Scientist: The target is a DUF6894 domain-containing protein from Methylobacterium: MPRFFGHMHTPAGIEVDRTGLEFPSFEAAYLAICQCIMEIMSEADVRKILPERCWFEITDAAGRCLMKVPFAEAVEQALRALRDAARR

The starting nanobody, numbered sequentially along its chain, is: QVQLQESGGGLVQPGGSLRLSCAASGSTSSIKFMGWYRQVPGKERELVATILNSGLPIFADSARGRFTISRGNAKNTVYLQMNNLKPEDTAVYYCWSLGYRGGFYGTWGQGTQVTVSS

Backbone model:
Amino acid sequence: MPRFFGHMHTPAGIEVDRTGLEFPSFEAAYLAICQCIMEIMSEADVRKILPERCWFEITDAAGRCLMKVPFAEAVEQALRALRDAARR
Amino acid sequence: QVQLQESGGGLVQPGGSLRLSCAASGSTSSIKFMGWYRQVPGKERELVATILNSGLPIFADSARGRFTISRGNAKNTVYLQMNNLKPEDTAVYYCWSLGYRGGFYGTWGQGTQVTVSS
């Protein structure tokens, strides 16, 4: 299984993912990031998260950026994508 | 470091039921999601169900209406109740855990075999 890395960009800096995690596909890693955003936003008042200023950067093991996932746009897209993957 | 221990797999007839369990141990405080993937030999692992820390379940289309996912009281255990099983549900079922703390944090279980055959 390929390894993907998720770096979280905030106004305070970048939370660099130095470990990564194996996923069966890029799509699985993207779904995982969407789930992470939802959990982070559920705690946003505690962390004072400004969603318009935050995004995840998904990279491969070579460090190539595969996608940037903005928090502000991702919450609705993440809910829609997870419903579509899970619903029939 | 997190370890996952799966149980509940086995052989059942079509139409039967199984309940899978997965217990997380070790450094579990950063785990936010747990769930299940499955793998048919020669194919990639595919999502079955996940459950968020909030309790929100997400199901793949193949599992909707037949499977339920739940968490134990301490949120370190996840259960997959599988009803009305079909031969196409035959696979190795992998427990999966994930969180984010300075990067991805989590792991995959070793897998438990589910076989649906008459």
């Amino acid at each position: 299984m390929p390894r993907f890395f998720g770096h979280m960009h905030t106004p305070a800096g970048i939370e660099v993912d130095r470990t990564g995690l194996e996923f069966p596909s890029f799509e699985a890693a993207y779904l995982a990031i969407c789930q992470c955003i939802m959990e982070i936003m559920s705690e946003a008042d505690v962390r004072k998260i400004l969603p318009e200023r935050c995004w995840f950067e998904i990279t491969d093991a070579a460090g190539r950026c595969l996608m940037k996932v903005p928090f502000a746009e991702a919450v609705e897209q993440a809910l829609r994508a997870l419903r579509d993957a899970a619903r029939r | 470091q997190v370890q996952l221990q799966e149980s509940g797999g086995g052989l059942v007839q079509p139409g039967g039921s199984l309940r899978l369990s997965c217990a997380a141990s070790g450094s579990t405080s950063s785990i936010k999601f747990m769930g299940w993937y499955r793998q048919v030999p020669g194919k990639e692992r595919e999502l079955v169900a996940t459950i968020l820390n909030s309790g929100l379940p997400i199901f793949a289309d193949s599992a909707r209406g037949r499977f339920t996912i739940s968490r134990g009281n301490a949120k370190n255990t996840v259960y997959l109740q599988m009803n009305n099983l079909k031969p196409e549900d035959t696979a190795v079922y992998y427990c999966w855990s994930l969180g984010y703390r300075g990067g991805f944090y989590g792991t995959w279980g070793q897998g438990t075999q589910v076989t649906v055959s008459s």

Colleague: All the structures and binding effects here come from computation, not measurement.

Scientist: The first round is L52Y+G103K. The binder's Leu52, in CDR2, rests on the target's Gln35, and its Gly103, in CDR3, grazes the target's Gly6 and Asp17. What happens to binding?

Colleague: It likely goes down, so the starting design remains our baseline. No reliable binding pose emerges. Both swaps add bulk, and either could crowd the interface.

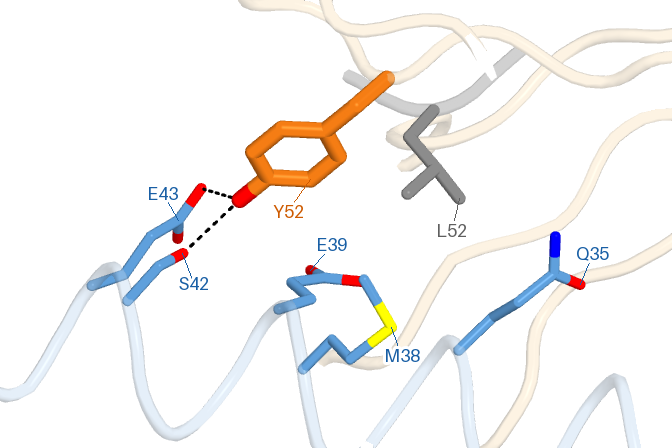
L52Y, with the old side chain in gray, the new one in orange, and the target's Gln35, Met38, Glu39, Ser42 and Glu43 in blue. Throughout, dashed lines are the polar contacts of just the one model drawn; the text counts only contacts that most of the models share.

Scientist: Thr107 in CDR3 only brushes the target's Leu21. I need a binder at least as good as the baseline. Does T107M clear that bar?

Colleague: Yes, it is predicted to roughly match it, though we keep the baseline. Methionine finds no lasting contact, while the binder's Trp96 picks up the target's Phe23. Position 107 seems peripheral.

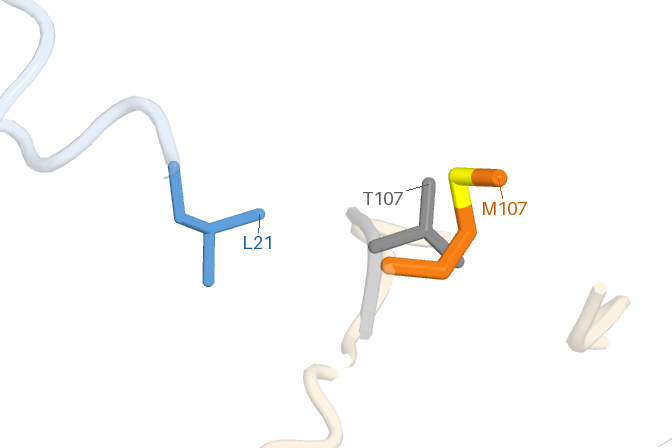
T107M beside the target's Leu21.

Scientist: Ser54 in CDR2 sits just within reach of the target's Glu39. Could you check whether S54A gives the target a stronger partner?

Colleague: No, an equivalent one by prediction, so the baseline stands. Alanine also just reaches Glu39, and the binder's Phe33 adds contact with the target's Ala32. The hydroxyl seems to contribute little in this design.

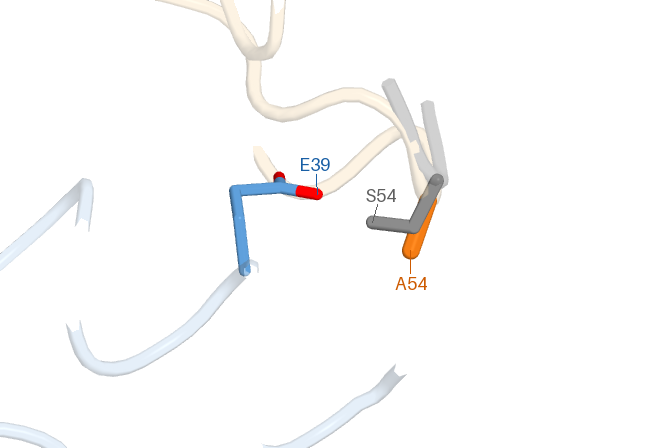
S54A beside the target's Glu39.

Scientist: Phe33 in CDR1 lies against Gln35, Cys36 and Glu39 on a target helix. What does F33A do to binding?

Colleague: It likely goes up, and this becomes the baseline. Alanine keeps only Gln35, but the binder's Tyr37, Leu47 and Leu52 gain the target's Ala28, Leu31 and Glu39, respectively. The ring may have been propping the helix away from the rest of the binding face.

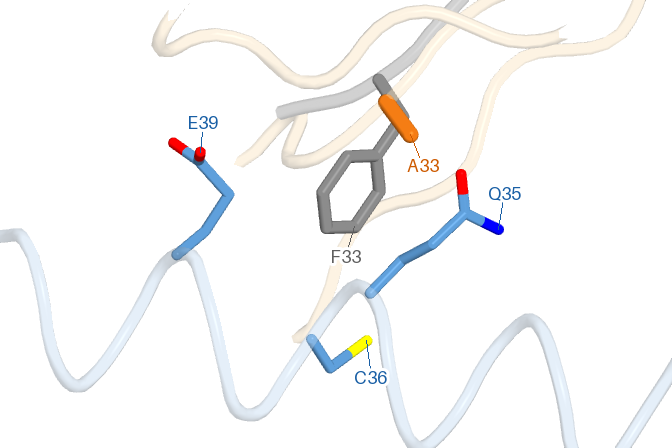
F33A with the target's Gln35, Cys36 and Glu39.

Scientist: Next is K32P+G103P. Lys32 in CDR1 leans on the target's Glu39 and forms a salt bridge with its Glu43, while the binder's Gly103 still grazes the target. Is this at least as good as the baseline?

Colleague: No, it is predicted to fall far short, with no dependable pose. The charge pair is gone, and proline restricts the backbone in both loops. We can't separate those effects.

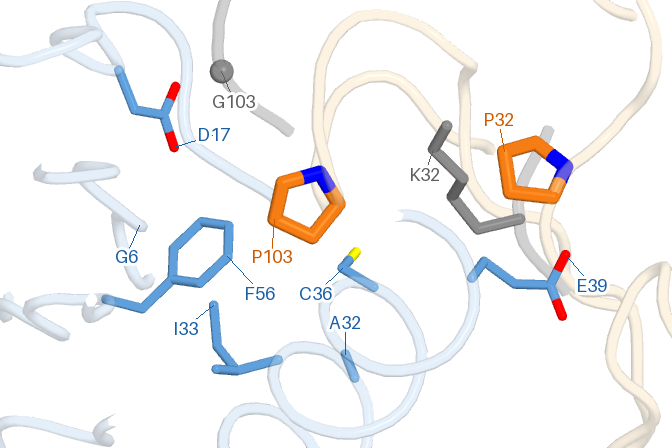
K32P+G103P laid onto the earlier design's pose, with target residues including Gly6, Asp17, Cys36 and Glu39.

Scientist: K32Q+Y100F changes that lysine along with Tyr100 in CDR3. The tyrosine hydrogen-bonds to the target's backbone at Gly6, Met8 and Glu15, and nestles against Gly6, Met8, Cys36 and Phe56. Does that make a stronger partner?

Colleague: No, a much weaker one is expected, and its placement is uncertain. Glutamine lacks the charge and phenylalanine the hydroxyl, so the pair may remove polar anchors from both loops.

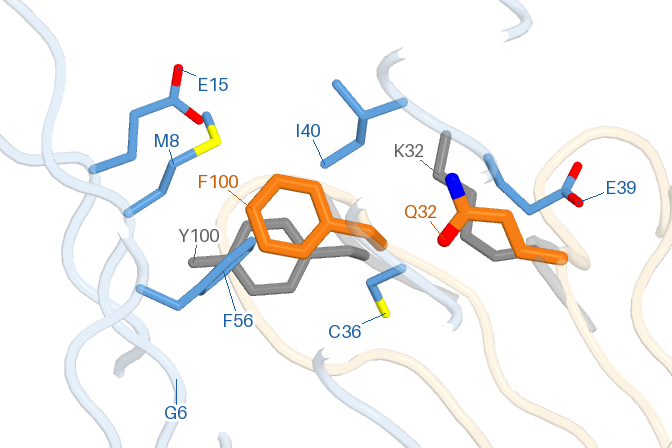
K32Q+Y100F with target residues including Gly6, Met8, Glu15 and Glu39.

Scientist: What happens with Y100F alone, at that same tyrosine?

Colleague: Binding likely goes down, though less steeply. The ring sits against the target's Met8, Cys36, Ile40 and Phe56, but the backbone hydrogen bonds vanish. The binder's Phe104 gains contacts, while its Tyr37 and Leu47 lose theirs. The hydroxyl appears to matter, and the comparison suggests K32Q carried its own cost.

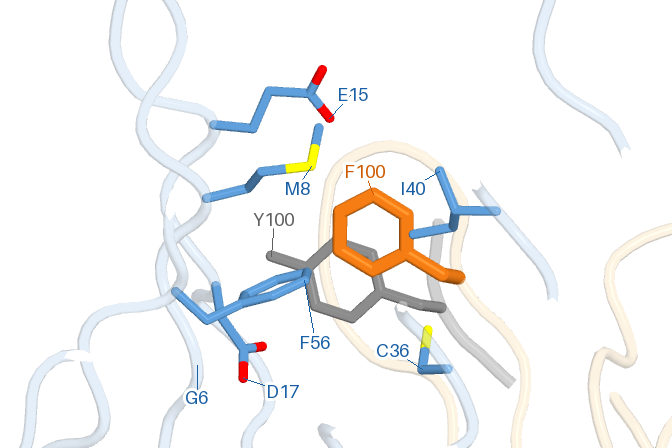
Y100F with target residues including Gly6, Met8, Glu15, Cys36 and Phe56.

Scientist: In the current baseline, the binder's Ser54 hydrogen-bonds to the target's Glu39, including through backbone. Does S54D meet the bar?

Colleague: No, it falls short in the prediction. Aspartate puts a negative charge close to Glu39, and repulsion probably outweighs a new backbone hydrogen bond between the binder's Asn53 and that glutamate. Neutral alanine was tolerated earlier, which also points to charge.

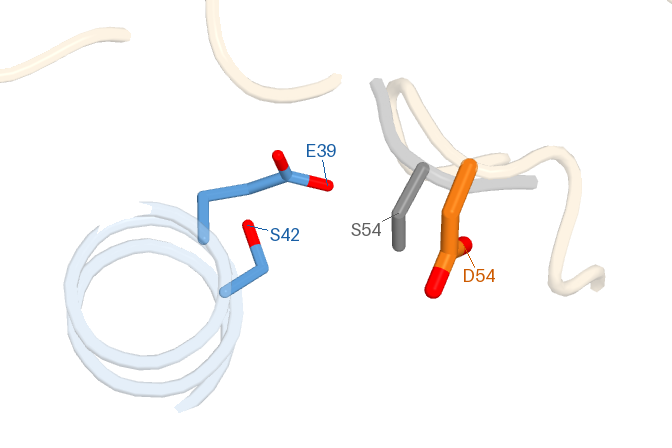
S54D near the target's Glu39 and Ser42.

Scientist: Ser97 in CDR3 has no persistent contact with the target. Does S97L give a stronger partner?

Colleague: Yes, a stronger one is predicted, and we carry it forward. Leucine makes no steady contact either. The binder's Phe104 gains packing on the target's Asp17, and its Leu47 loses the target's Leu31. Those shifts hardly explain the gain, though leucine might brace the loop from within.

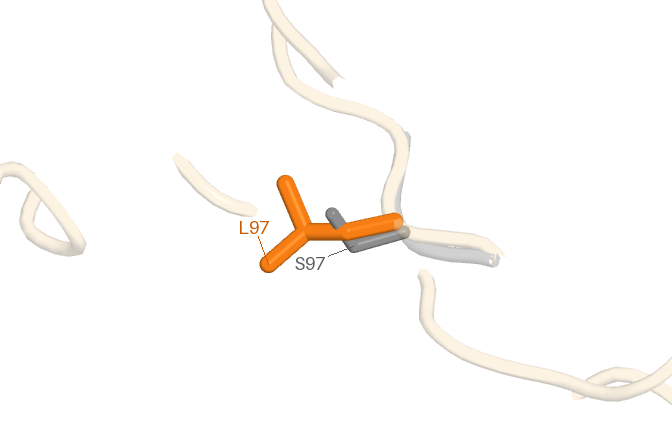
S97L, with no target residue close enough to be drawn.

Scientist: The binder's Tyr100 still holds the target's backbone and lies against its Met8, Cys36 and Phe56. How does binding respond to Y100N?

Colleague: It likely drops sharply, and no convincing pose forms. Asparagine can hydrogen-bond, but it is probably too short to reach the same partners and too small to fill the ring's space.

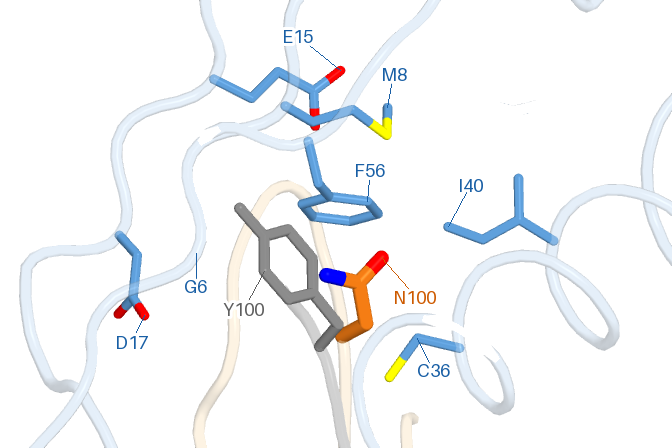
Y100N with target residues including Gly6, Met8, Glu15 and Phe56.

Scientist: Asn53 in CDR2 makes only glancing contact with the target's Glu39. Does N53R hold up against the baseline?

Colleague: Yes, it is modelled as about equal, and we don't adopt it. Arginine lies along Glu39 without forming a salt bridge. A positive charge near an acidic patch apparently isn't enough by itself.

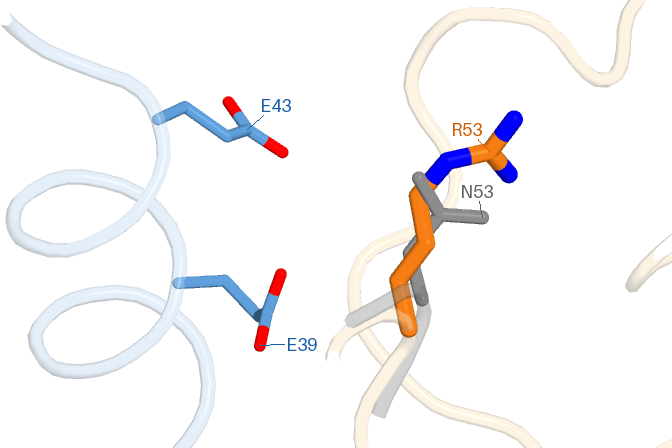
N53R near the target's Glu39 and Glu43.

Scientist: The binder's Leu52 now covers the target's Gln35, Met38 and Glu39. Would L52D make a stronger partner?

Colleague: No, a far weaker one by prediction, without a trustworthy pose. Aspartate gives up the greasy surface that suits Met38 and would bring negative charge toward Glu39. Both probably hurt.

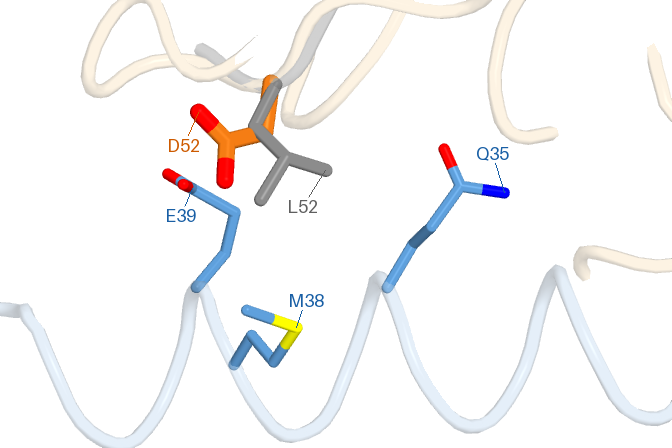
L52D laid onto the earlier design's pose, with the target's Gln35, Met38 and Glu39.

Scientist: Thr50 in CDR2 hydrogen-bonds to the target's Gln35. What happens with T50R?

Colleague: Binding likely falls a long way, and the complex has no well-defined arrangement. Arginine can donate hydrogen bonds too, but it is probably too long for a spot so close to the helix.

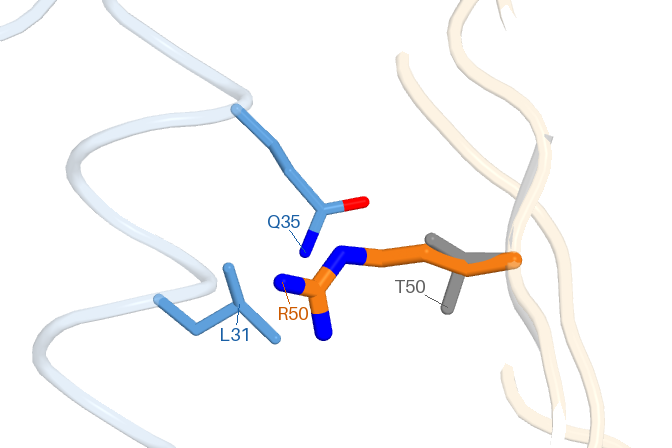
T50R laid onto the earlier design's pose, with the target's Leu31 and Gln35.

Scientist: Leu98 in CDR3 sits against the target's Ala32 and Cys36. Does L98K clear the bar?

Colleague: No, it is expected to miss by a wide margin, with no reliable pose. That patch is nonpolar, so lysine would presumably have to bury its charge without a partner.

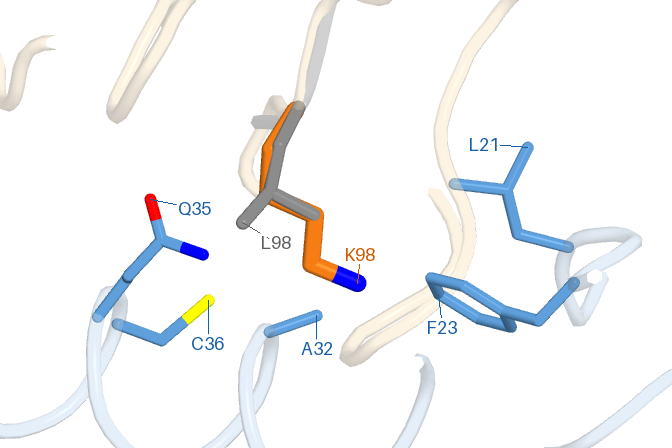
L98K laid onto the earlier design's pose, with target residues including Phe23, Ala32 and Cys36.

Scientist: Ile58 in CDR2 rests against the target's Gln35. Can you check whether I58E gives a stronger partner?

Colleague: No, a comparable one is predicted, so the baseline stays. Glutamate just skims the target's Leu31, and the binder's Tyr100 loses its hydrogen bond to the target's Glu15. Position 58 may lie near enough to the rim for a charge to stay in water.

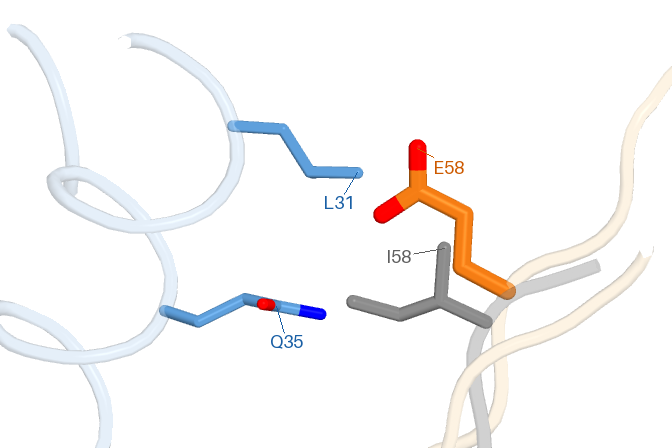
I58E near the target's Leu31 and Gln35.

Scientist: The binder's Lys32 lies along the target's Cys36 and Glu39 and pairs with its Glu43. Where does K32W take binding?

Colleague: Likely far down. Tryptophan packs against the target's Cys36, Glu39 and Ile40, but the salt bridge disappears, and the binder's Leu52 and Ser54 both let go of Glu39. Extra nonpolar contact seems a poor trade for the charge, and the bulk may displace CDR2.

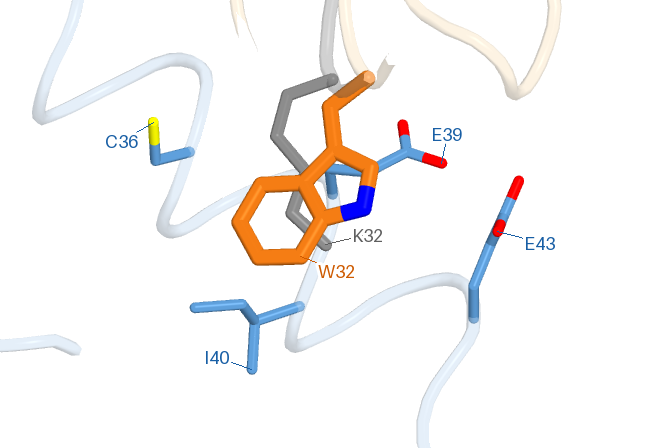
K32W with the target's Cys36, Glu39, Ile40 and Glu43.

Scientist: Y100R replaces the binder's tyrosine that bonds to the target's backbone at Gly6, Met8 and Glu15. Is it at least as good as the baseline?

Colleague: No, it is predicted to be much worse. Arginine keeps the bonds to Gly6 and Glu15 and even forms a salt bridge with Glu15. But it loses Met8, and the binder's Phe104 slips off the target's Phe4, Phe5 and Gly20. Across these swaps, the site seems to need a ring and a hydroxyl together.

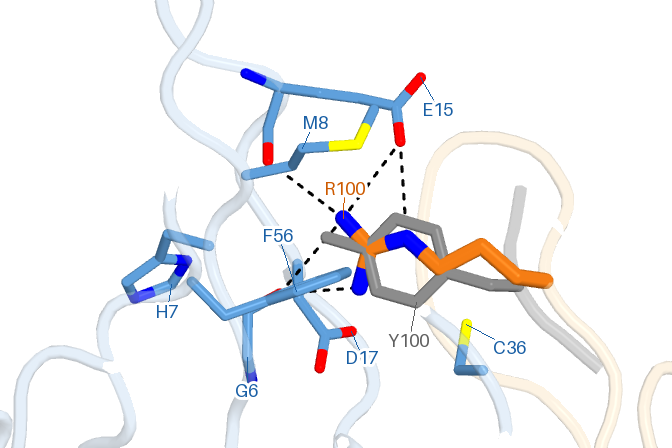
Y100R with target residues including Gly6, Met8, Glu15 and Phe56.

Scientist: Phe104 in CDR3 is surrounded by the target's Phe4, Phe5, Gly6, Asp17, Gly20, Leu21, Phe23 and Ile33, with a backbone hydrogen bond to Asp17. Does F104Y make a stronger partner?

Colleague: No, a much weaker one is expected, and no credible pose appears. This snug, largely hydrophobic pocket probably has neither room nor a partner for an added hydroxyl.

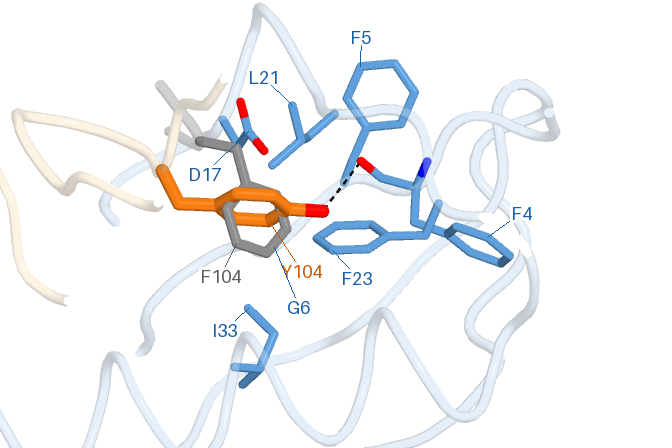
F104Y with target residues including Phe4, Phe5, Leu21, Phe23 and Ile33.

Scientist: W96Q+Y105T changes CDR3 in two places. Trp96 presses on the target's Phe23, Ala32 and Gln35, while the binder's Tyr105 has no lasting contact. What happens to binding?

Colleague: It likely goes up, making this the baseline. Gln96 only brushes the target's Phe23, and Thr105 stays clear. The binder's Leu98 gains the target's Gln35 and its Phe104 gains the target's Ala32, although its Tyr100 loses the bond to Glu15. Less bulk may let the loop settle against the helix, but neither swap can be credited alone.

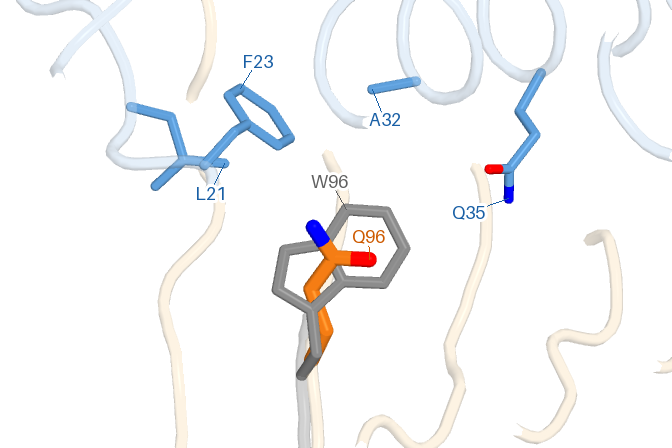
W96Q with the target's Leu21, Phe23, Ala32 and Gln35.

Scientist: Which design comes out best overall?

Colleague: The one carrying F33A+W96Q+S97L+Y105T, predicted to bind far better than the start, with a confidently modelled interface: QVQLQESGGGLVQPGGSLRLSCAASGSTSSIKAMGWYRQVPGKERELVATILNSGLPIFADSARGRFTISRGNAKNTVYLQMNNLKPEDTAVYYCQLLGYRGGFTGTWGQGTQVTVSS

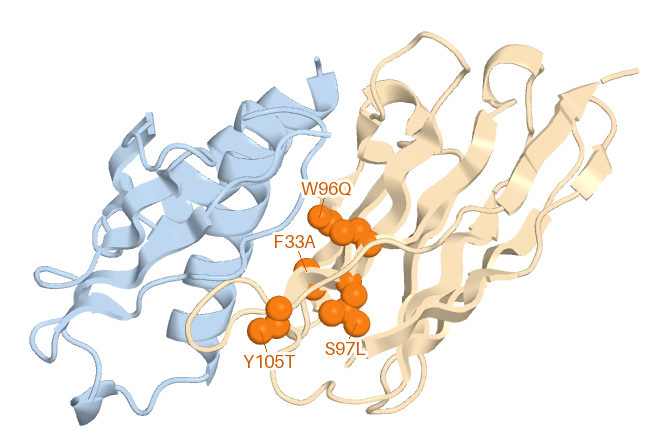
The whole final complex, with the target in pale blue, the binder in pale orange, and side chains that differ from the start as orange spheres.

Scientist: So what does this target want from a binder?

Colleague: The predictions favor a CDR3 with Phe104 in the hydrophobic pocket, Tyr100 supplying both packing and backbone hydrogen bonds, and nonpolar Leu98 against the target's helix. Along that helix, they favor the binder's positive Lys32 for the target's Glu43, compact polar Thr50 for its Gln35, and hydrophobic Leu52 over its Met38. The binder's framework residues Tyr37, Arg45 and Trp108 also rest on the target's Pro24, though their importance is untested.

They favor a small side chain at binder position 33, leucine at 97, and the lighter pairing of Gln96 with Thr105, while 53, 58 and 107 look more forgiving. They argue against acidic residues at 52 or 54 near the target's Glu39, long charged side chains at 50, 98 or 100, and a hydroxyl on the ring at 104.